# Mutating an antibody Fv against a Chryseobacterium WYL protein

The target is a WYL domain-containing protein from Chryseobacterium, possibly just one domain of it.

Target sequence: MKKDFYLTRYALIIKRLESSPATYSQLEDYLLNSFEFQDAGIKSYSIRTLQRDIREISDLFNLSIHNKKKGDNRYYIESRPTMEVDEYNQKQPQQEKD

The starting binder is an antibody Fv with heavy (HC) and light (LC) chains: VH: EVQLQQSGPVLVKPGASVKISCKASGYSFTGYIMHWVRQSNGKSLEWIGRIIPVIGYSSYKHNFKDKASLTVDKSSSTAYMELHSLTSEDSAVYYCARQNLDYWGQGTTLTVSS VL: QAVVTQESALTTSPGETVTLTCRSSTGAVTTRNHANWVQEKPDHLFTGLIAGTSNRVPGVPARFSGSLIGDKAALTITGAQTEDEAIYFCALIYNVYLVFGGGTKLTVL

The site includes helical residues from L7 to E18, L60 and F61, neighbouring N62, and the stretch from I77 to V85. Binder residues carry HC or LC and are numbered sequentially along each chain; all other residues are the target's.

Every structure and binding effect here is predicted rather than measured. Each variant is compared with the parent, the best design so far.

## HC T30->L and HC N100->L

HC T30 grazes L7, and HC N100 in CDR-H3 hydrogen-bonds to N62. What do two leucines do?

Prediction: The variant ranks far worse, with no reliable pose, and is dropped. Leucine's side chain cannot hydrogen-bond to N62, which may contribute.

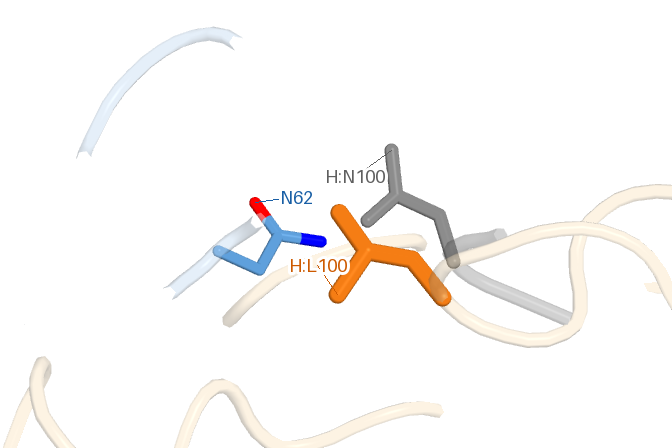
HC N100->L near N62, overlaid on the parent's pose, with the old side chain gray, the new one orange and target residues blue. Only one of the repeated predictions is pictured each time, with dashes for its possible hydrogen bonds; the description keeps to bonds found in a majority of the models.

## HC V54->I, HC Q99->D and LC H34->N

HC V54 rests against L7 and T8. HC Q99 contacts F61 and hydrogen-bonds to the L60 backbone, while LC H34 bonds to S64 and the N62 backbone. Can similar side chains substitute?

Prediction: Together they rank far worse, and placement is uncertain. Aspartate is shorter than glutamine and normally cannot donate a hydrogen bond, so the L60 link may suffer.

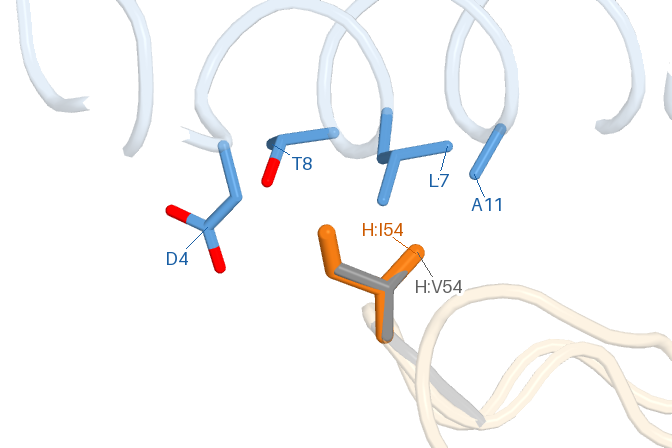
HC V54->I overlaid near L7 and T8.

## HC R50->Y, LC I93->T and LC Y94->L

HC R50 forms a salt bridge with E18. In CDR-L3, LC I93 brushes N62 and LC Y94 lies against R80 and P81. How does this set fare?

Prediction: It ranks far worse and has no dependable pose. Neutral tyrosine cannot balance the charge of E18, one plausible cost.

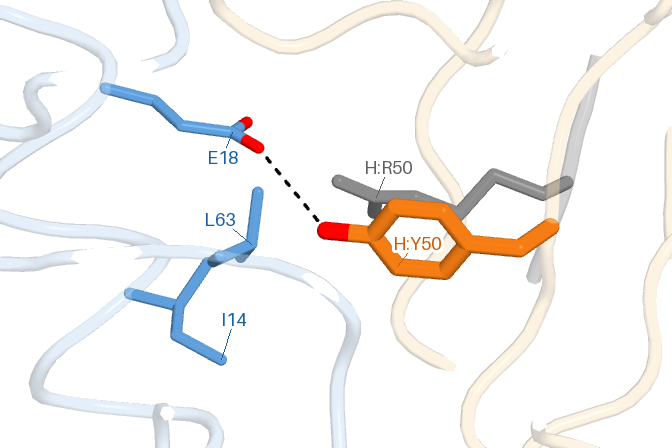
HC R50->Y near I14, E18 and L63.

## HC I52->L and HC I55->N

In CDR-H2, HC I52 contacts I14, and HC I55 nestles among T8, A11, L12 and K15. How does the helix receive their replacements?

Prediction: The pair ranks far worse, without a trustworthy pose. Polar asparagine may be a poor match for the largely nonpolar patch around A11 and L12.

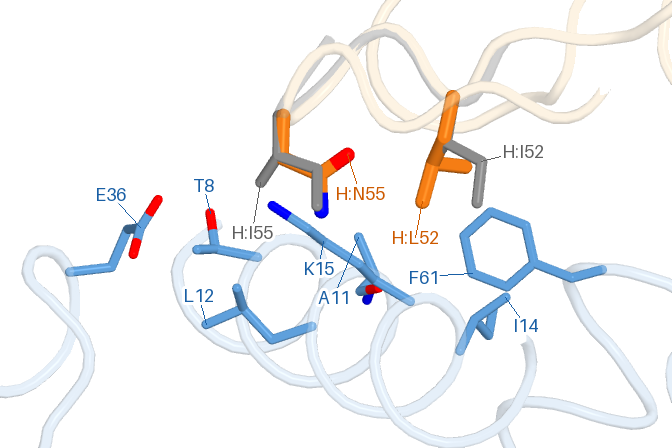
HC I55->N and HC I52->L overlaid near A11, L12 and I14.

## HC I52->D, HC S59->P and LC T26->V

HC I52 meets I14, HC S59 hydrogen-bonds to E18, and LC T26 touches T82. What follows from changing all three?

Prediction: The design ranks far worse and cannot be placed reliably. Burying a charge beside I14 is probably costly, and proline both removes a hydroxyl and constrains the backbone.

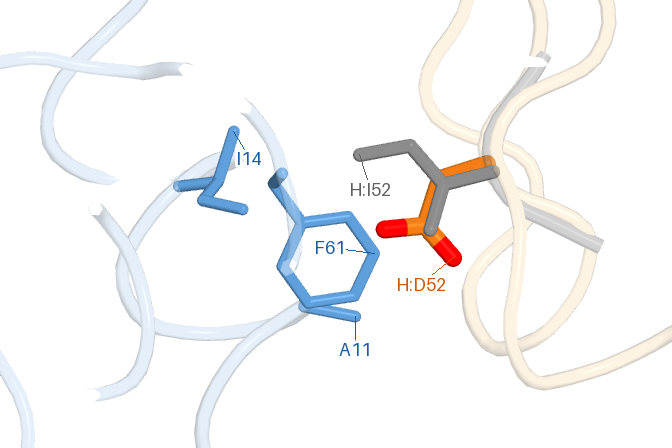
HC I52->D overlaid near A11, I14 and F61.

## HC V54->Q, HC Y57->N and LC Y94->D

HC Y57 lies along K15 and hydrogen-bonds to E18. HC V54 covers L7 and T8, and LC Y94 meets R80 and P81. Do more polar residues suit these spots?

Prediction: This combination ranks far worse, leaving the pose unresolved. Losing both rings and the valine plausibly removes too much nonpolar surface.

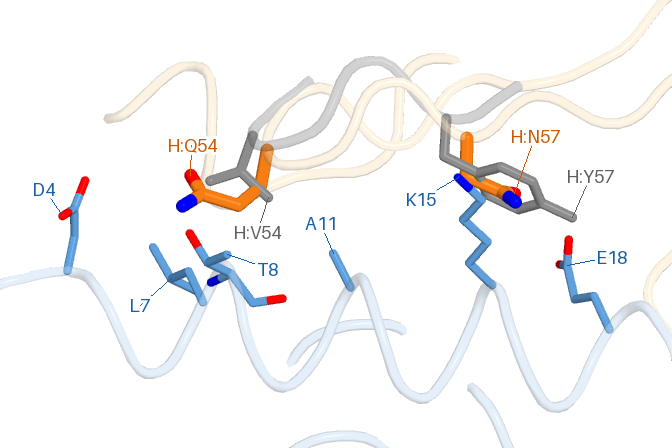
HC V54->Q and HC Y57->N overlaid near L7, T8, K15 and E18.

## HC Q99->D, LC H34->S and LC V96->T

HC Q99 and LC H34 hydrogen-bond to the backbone at L60 and N62, respectively. LC V96 contacts E18 and I77. Where does this variant land?

Prediction: It ranks far worse, with no convincing pose. The shorter aspartate and serine may fail to reach that backbone, and threonine brings a hydroxyl toward nonpolar I77.

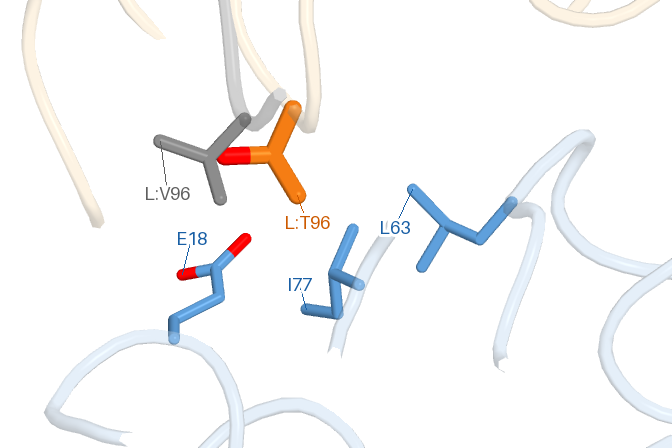
LC V96->T overlaid near E18, L63 and I77.

## LC H34->S, LC I93->E and LC V96->T

LC H34 bonds to N62 and S64, LC I93 skims N62, and LC V96 touches E18 and I77. What happens when only the light chain changes?

Prediction: Again the variant ranks far worse and its placement is unclear. With HC Q99 intact, the light-chain mutations are evidently enough to cause the drop.

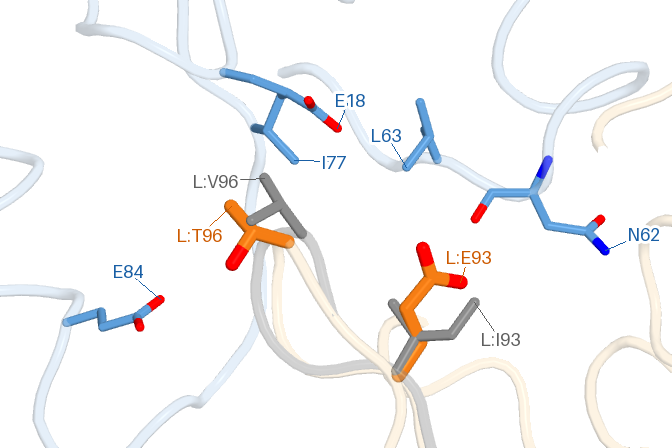
LC V96->T and LC I93->E overlaid near E18, N62 and I77.

## HC S28->T, LC H34->S and LC I93->E

HC S28 has no lasting target contact, whereas LC H34 bonds to N62 and LC I93 just reaches it. Does keeping LC V96 alter the picture?

Prediction: The result still ranks far worse, with no settled pose. Suspicion falls on the two mutations near N62, though their effects cannot be separated.

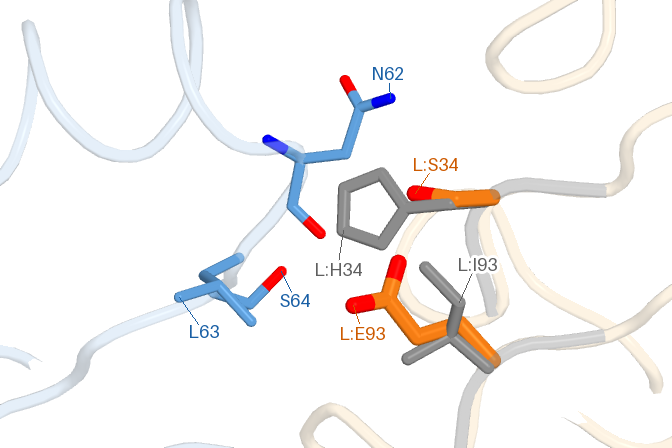
LC H34->S and LC I93->E overlaid near N62, L63 and S64.

## HC I55->V, HC Q99->L and LC T26->N

HC I55 sits against the helix at A11 and L12, HC Q99 engages L60 and F61, and LC T26 contacts T82. How do these swaps compare?

Prediction: They rank far worse, and no pose is credible. Leucine could suit F61 but cannot keep the hydrogen bond to L60, while valine may underfill the helix patch.

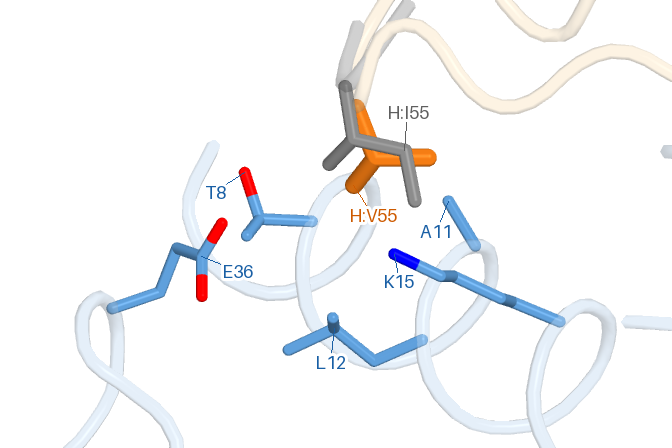
HC I55->V overlaid near T8, A11, L12 and K15.

## HC I55->F, HC Y57->D and LC A28->S

HC I55 and HC Y57 both touch K15, the latter also bonding to E18. LC A28 grazes R80. What do a new ring, acid and hydroxyl bring?

Prediction: The variant ranks far worse and lacks a reliable pose. Phenylalanine may crowd the helix, and aspartate may repel E18.

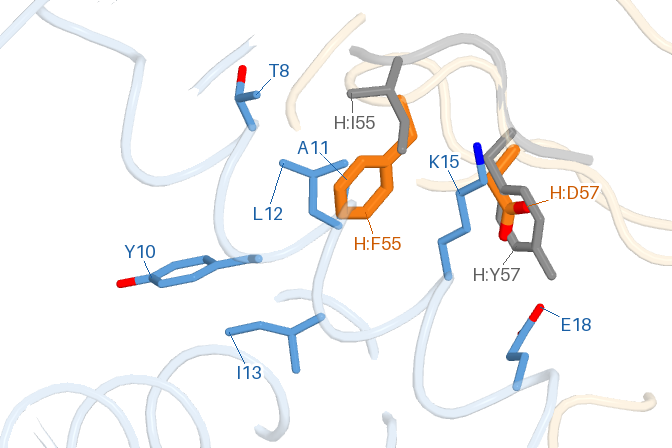
HC I55->F and HC Y57->D overlaid near A11, L12, K15 and E18.

## HC R50->L, HC Y57->V and HC Q99->G

HC R50 and HC Y57 make polar contacts with E18, as HC Q99 does with L60. Can smaller, nonpolar residues serve?

Prediction: This set ranks far worse, its pose uncertain. None of the new side chains can form those bonds, a likely reason.

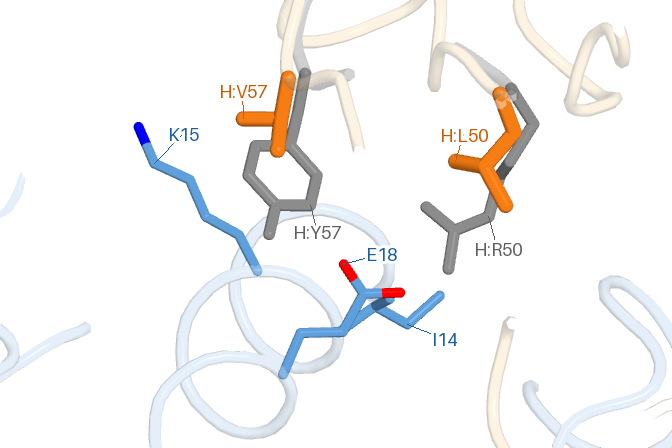
HC Y57->V and HC R50->L overlaid near I14, K15 and E18.

## HC V54->A, LC I93->R and LC Y97->L

HC V54 contacts L7 and T8, LC I93 brushes N62, and LC Y97 leans on P81. What is the combined effect?

Prediction: The design ranks far worse, with no dependable placement. Alanine and leucine may give up useful packing, since aromatic rings often stack well against proline.

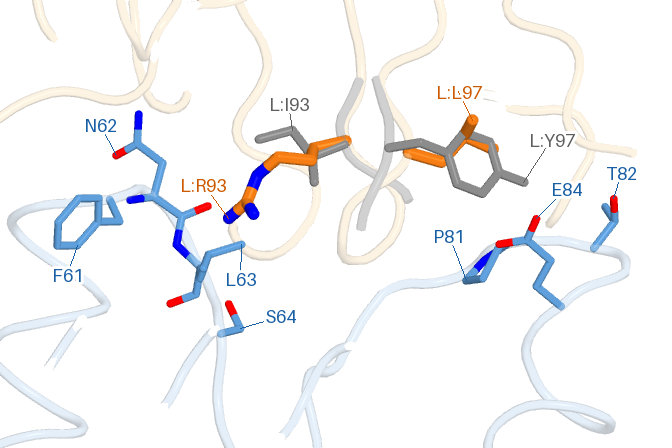
LC Y97->L and LC I93->R overlaid near N62 and P81.

## HC I52->Y and LC V96->R

HC I52 touches I14, and LC V96 touches E18 and I77. Is there room for larger side chains?

Prediction: The pair ranks better and replaces the starting design as parent. The pose shifts, and HC Y52 reaches A11 and F61 as well as I14. LC R96 keeps the valine's contacts and adds a hydrogen bond to the E18 backbone.

The ring probably fills a nonpolar space that leucine or aspartate could not, while arginine offers both a long stem for packing and a hydrogen-bond donor. Neither mutation can be credited alone.

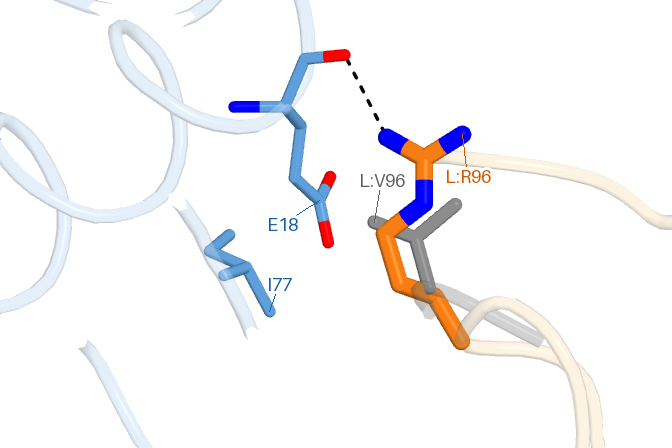
LC V96->R beside E18 and I77.

## HC Y32->S and HC V54->A

HC Y32 makes no consistent target contact, and HC V54 rests on L7 and T8. Can both be trimmed?

Prediction: Trimming them ranks far worse. In a shifted pose, HC A54 loses L7 and only skims T8, HC S32 still has no stable contact, and LC R32 gains packing against H66. Lost helix coverage may be the cost, although the tyrosine could also support its own loop.

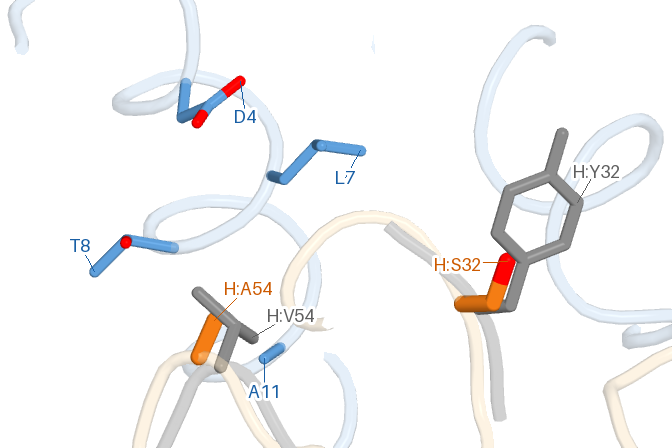
HC V54->A and HC Y32->S, with L7, T8 and A11.

## HC Y57->K, HC S58->I and LC Y94->D

HC Y57 contacts K15 and bonds to E18. HC S58 grazes D98, and LC Y94 now only brushes R80. Do the new charges find partners?

Prediction: The variant ranks far worse, and its pose is too uncertain to show any pairing. Lysine could attract E18, but it sacrifices the ring and may repel K15.

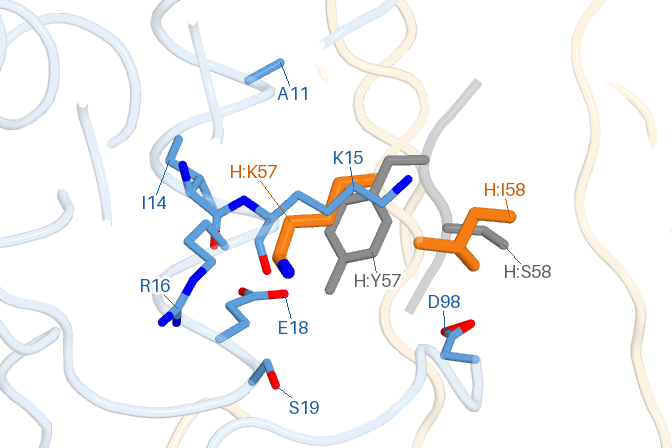
HC Y57->K and HC S58->I overlaid near K15, E18 and D98.

## HC Y57->I and HC S59->N

HC Y57 spans K15 and E18, while HC S59 now lightly touches E18 and D98. How do isoleucine and asparagine compare?

Prediction: They rank far worse, without a convincing pose. Like the other replacements for HC Y57, isoleucine probably cannot combine broad packing with a bond to E18.

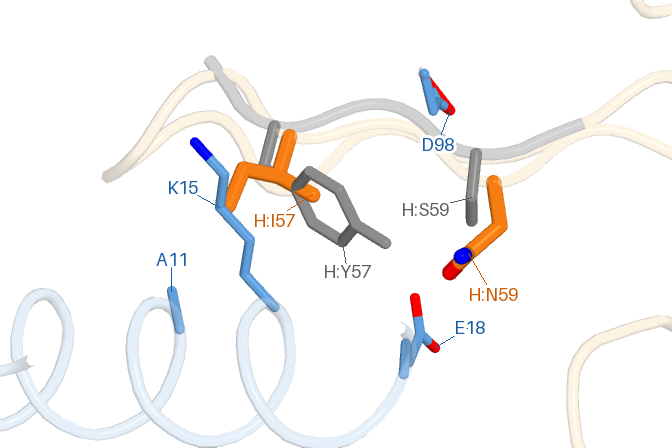
HC Y57->I and HC S59->N overlaid near K15, E18 and D98.

## HC G31->Y, LC A28->K and LC T30->D

HC G31 in CDR-H1 grazes L7. In CDR-L1, neither LC A28 nor LC T30 holds a steady contact. What happens at these edges?

Prediction: The variant ranks better and becomes the parent. The pose shifts, HC Y31 settles against L7, LC D30 forms a salt bridge with R80, and LC K28 merely brushes R80. Added nonpolar cover and charge pairing are both plausible contributors.

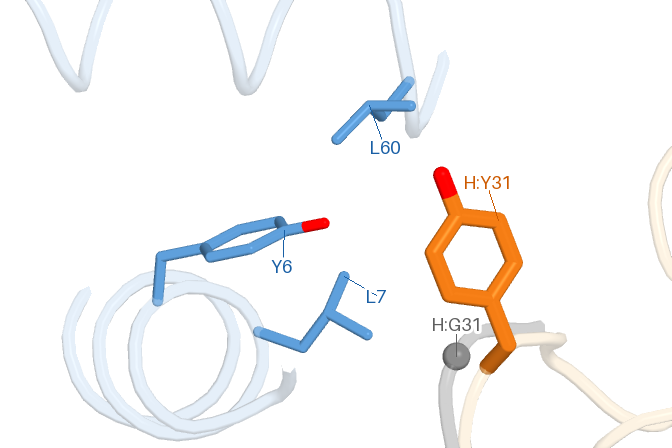
HC G31->Y beside Y6, L7 and L60.

## What the target wants

The best design carries HC G31->Y, HC I52->Y, LC A28->K, LC T30->D and LC V96->R. It ranks far better than the start, with a moderately confident predicted interface.

Final sequence: VH: EVQLQQSGPVLVKPGASVKISCKASGYSFTYYIMHWVRQSNGKSLEWIGRIYPVIGYSSYKHNFKDKASLTVDKSSSTAYMELHSLTSEDSAVYYCARQNLDYWGQGTTLTVSS VL: QAVVTQESALTTSPGETVTLTCRSSTGKVDTRNHANWVQEKPDHLFTGLIAGTSNRVPGVPARFSGSLIGDKAALTITGAQTEDEAIYFCALIYNRYLVFGGGTKLTVL

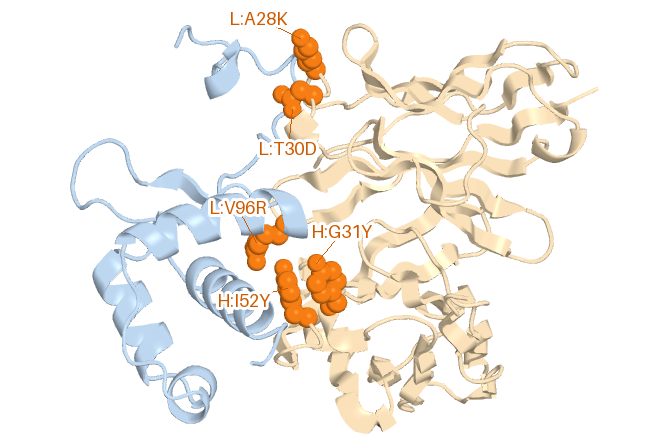
The final complex, with the target pale blue, the binder pale orange and mutated side chains as orange spheres.

The predictions favor broad nonpolar cover of L7, T8, A11, L12, I14 and F61. Aromatic HC Y31 and HC Y52 supply it, alongside branched HC I33, HC V54 and HC I55.

They also favor matched polar partners. E18 takes a salt bridge from HC R50, a hydrogen bond from HC Y57 and packing from LC R96. HC Q99 bonds to the L60 backbone, and LC H34 to N62. Farther along, LC R32 pairs with E78 despite lying near the like-charged R80, which engages LC D30 and LC N33. LC T26 rests against P81, T82 and M83.

The modelled results argue against shrinking the helix contacts, putting charge beside I14, or replacing HC R50, HC Y57, HC Q99 or LC H34. Because the mutations come in groups, each warning is an inference. Both predicted gains come from variants that keep those four residues and add longer side chains able to make new contacts.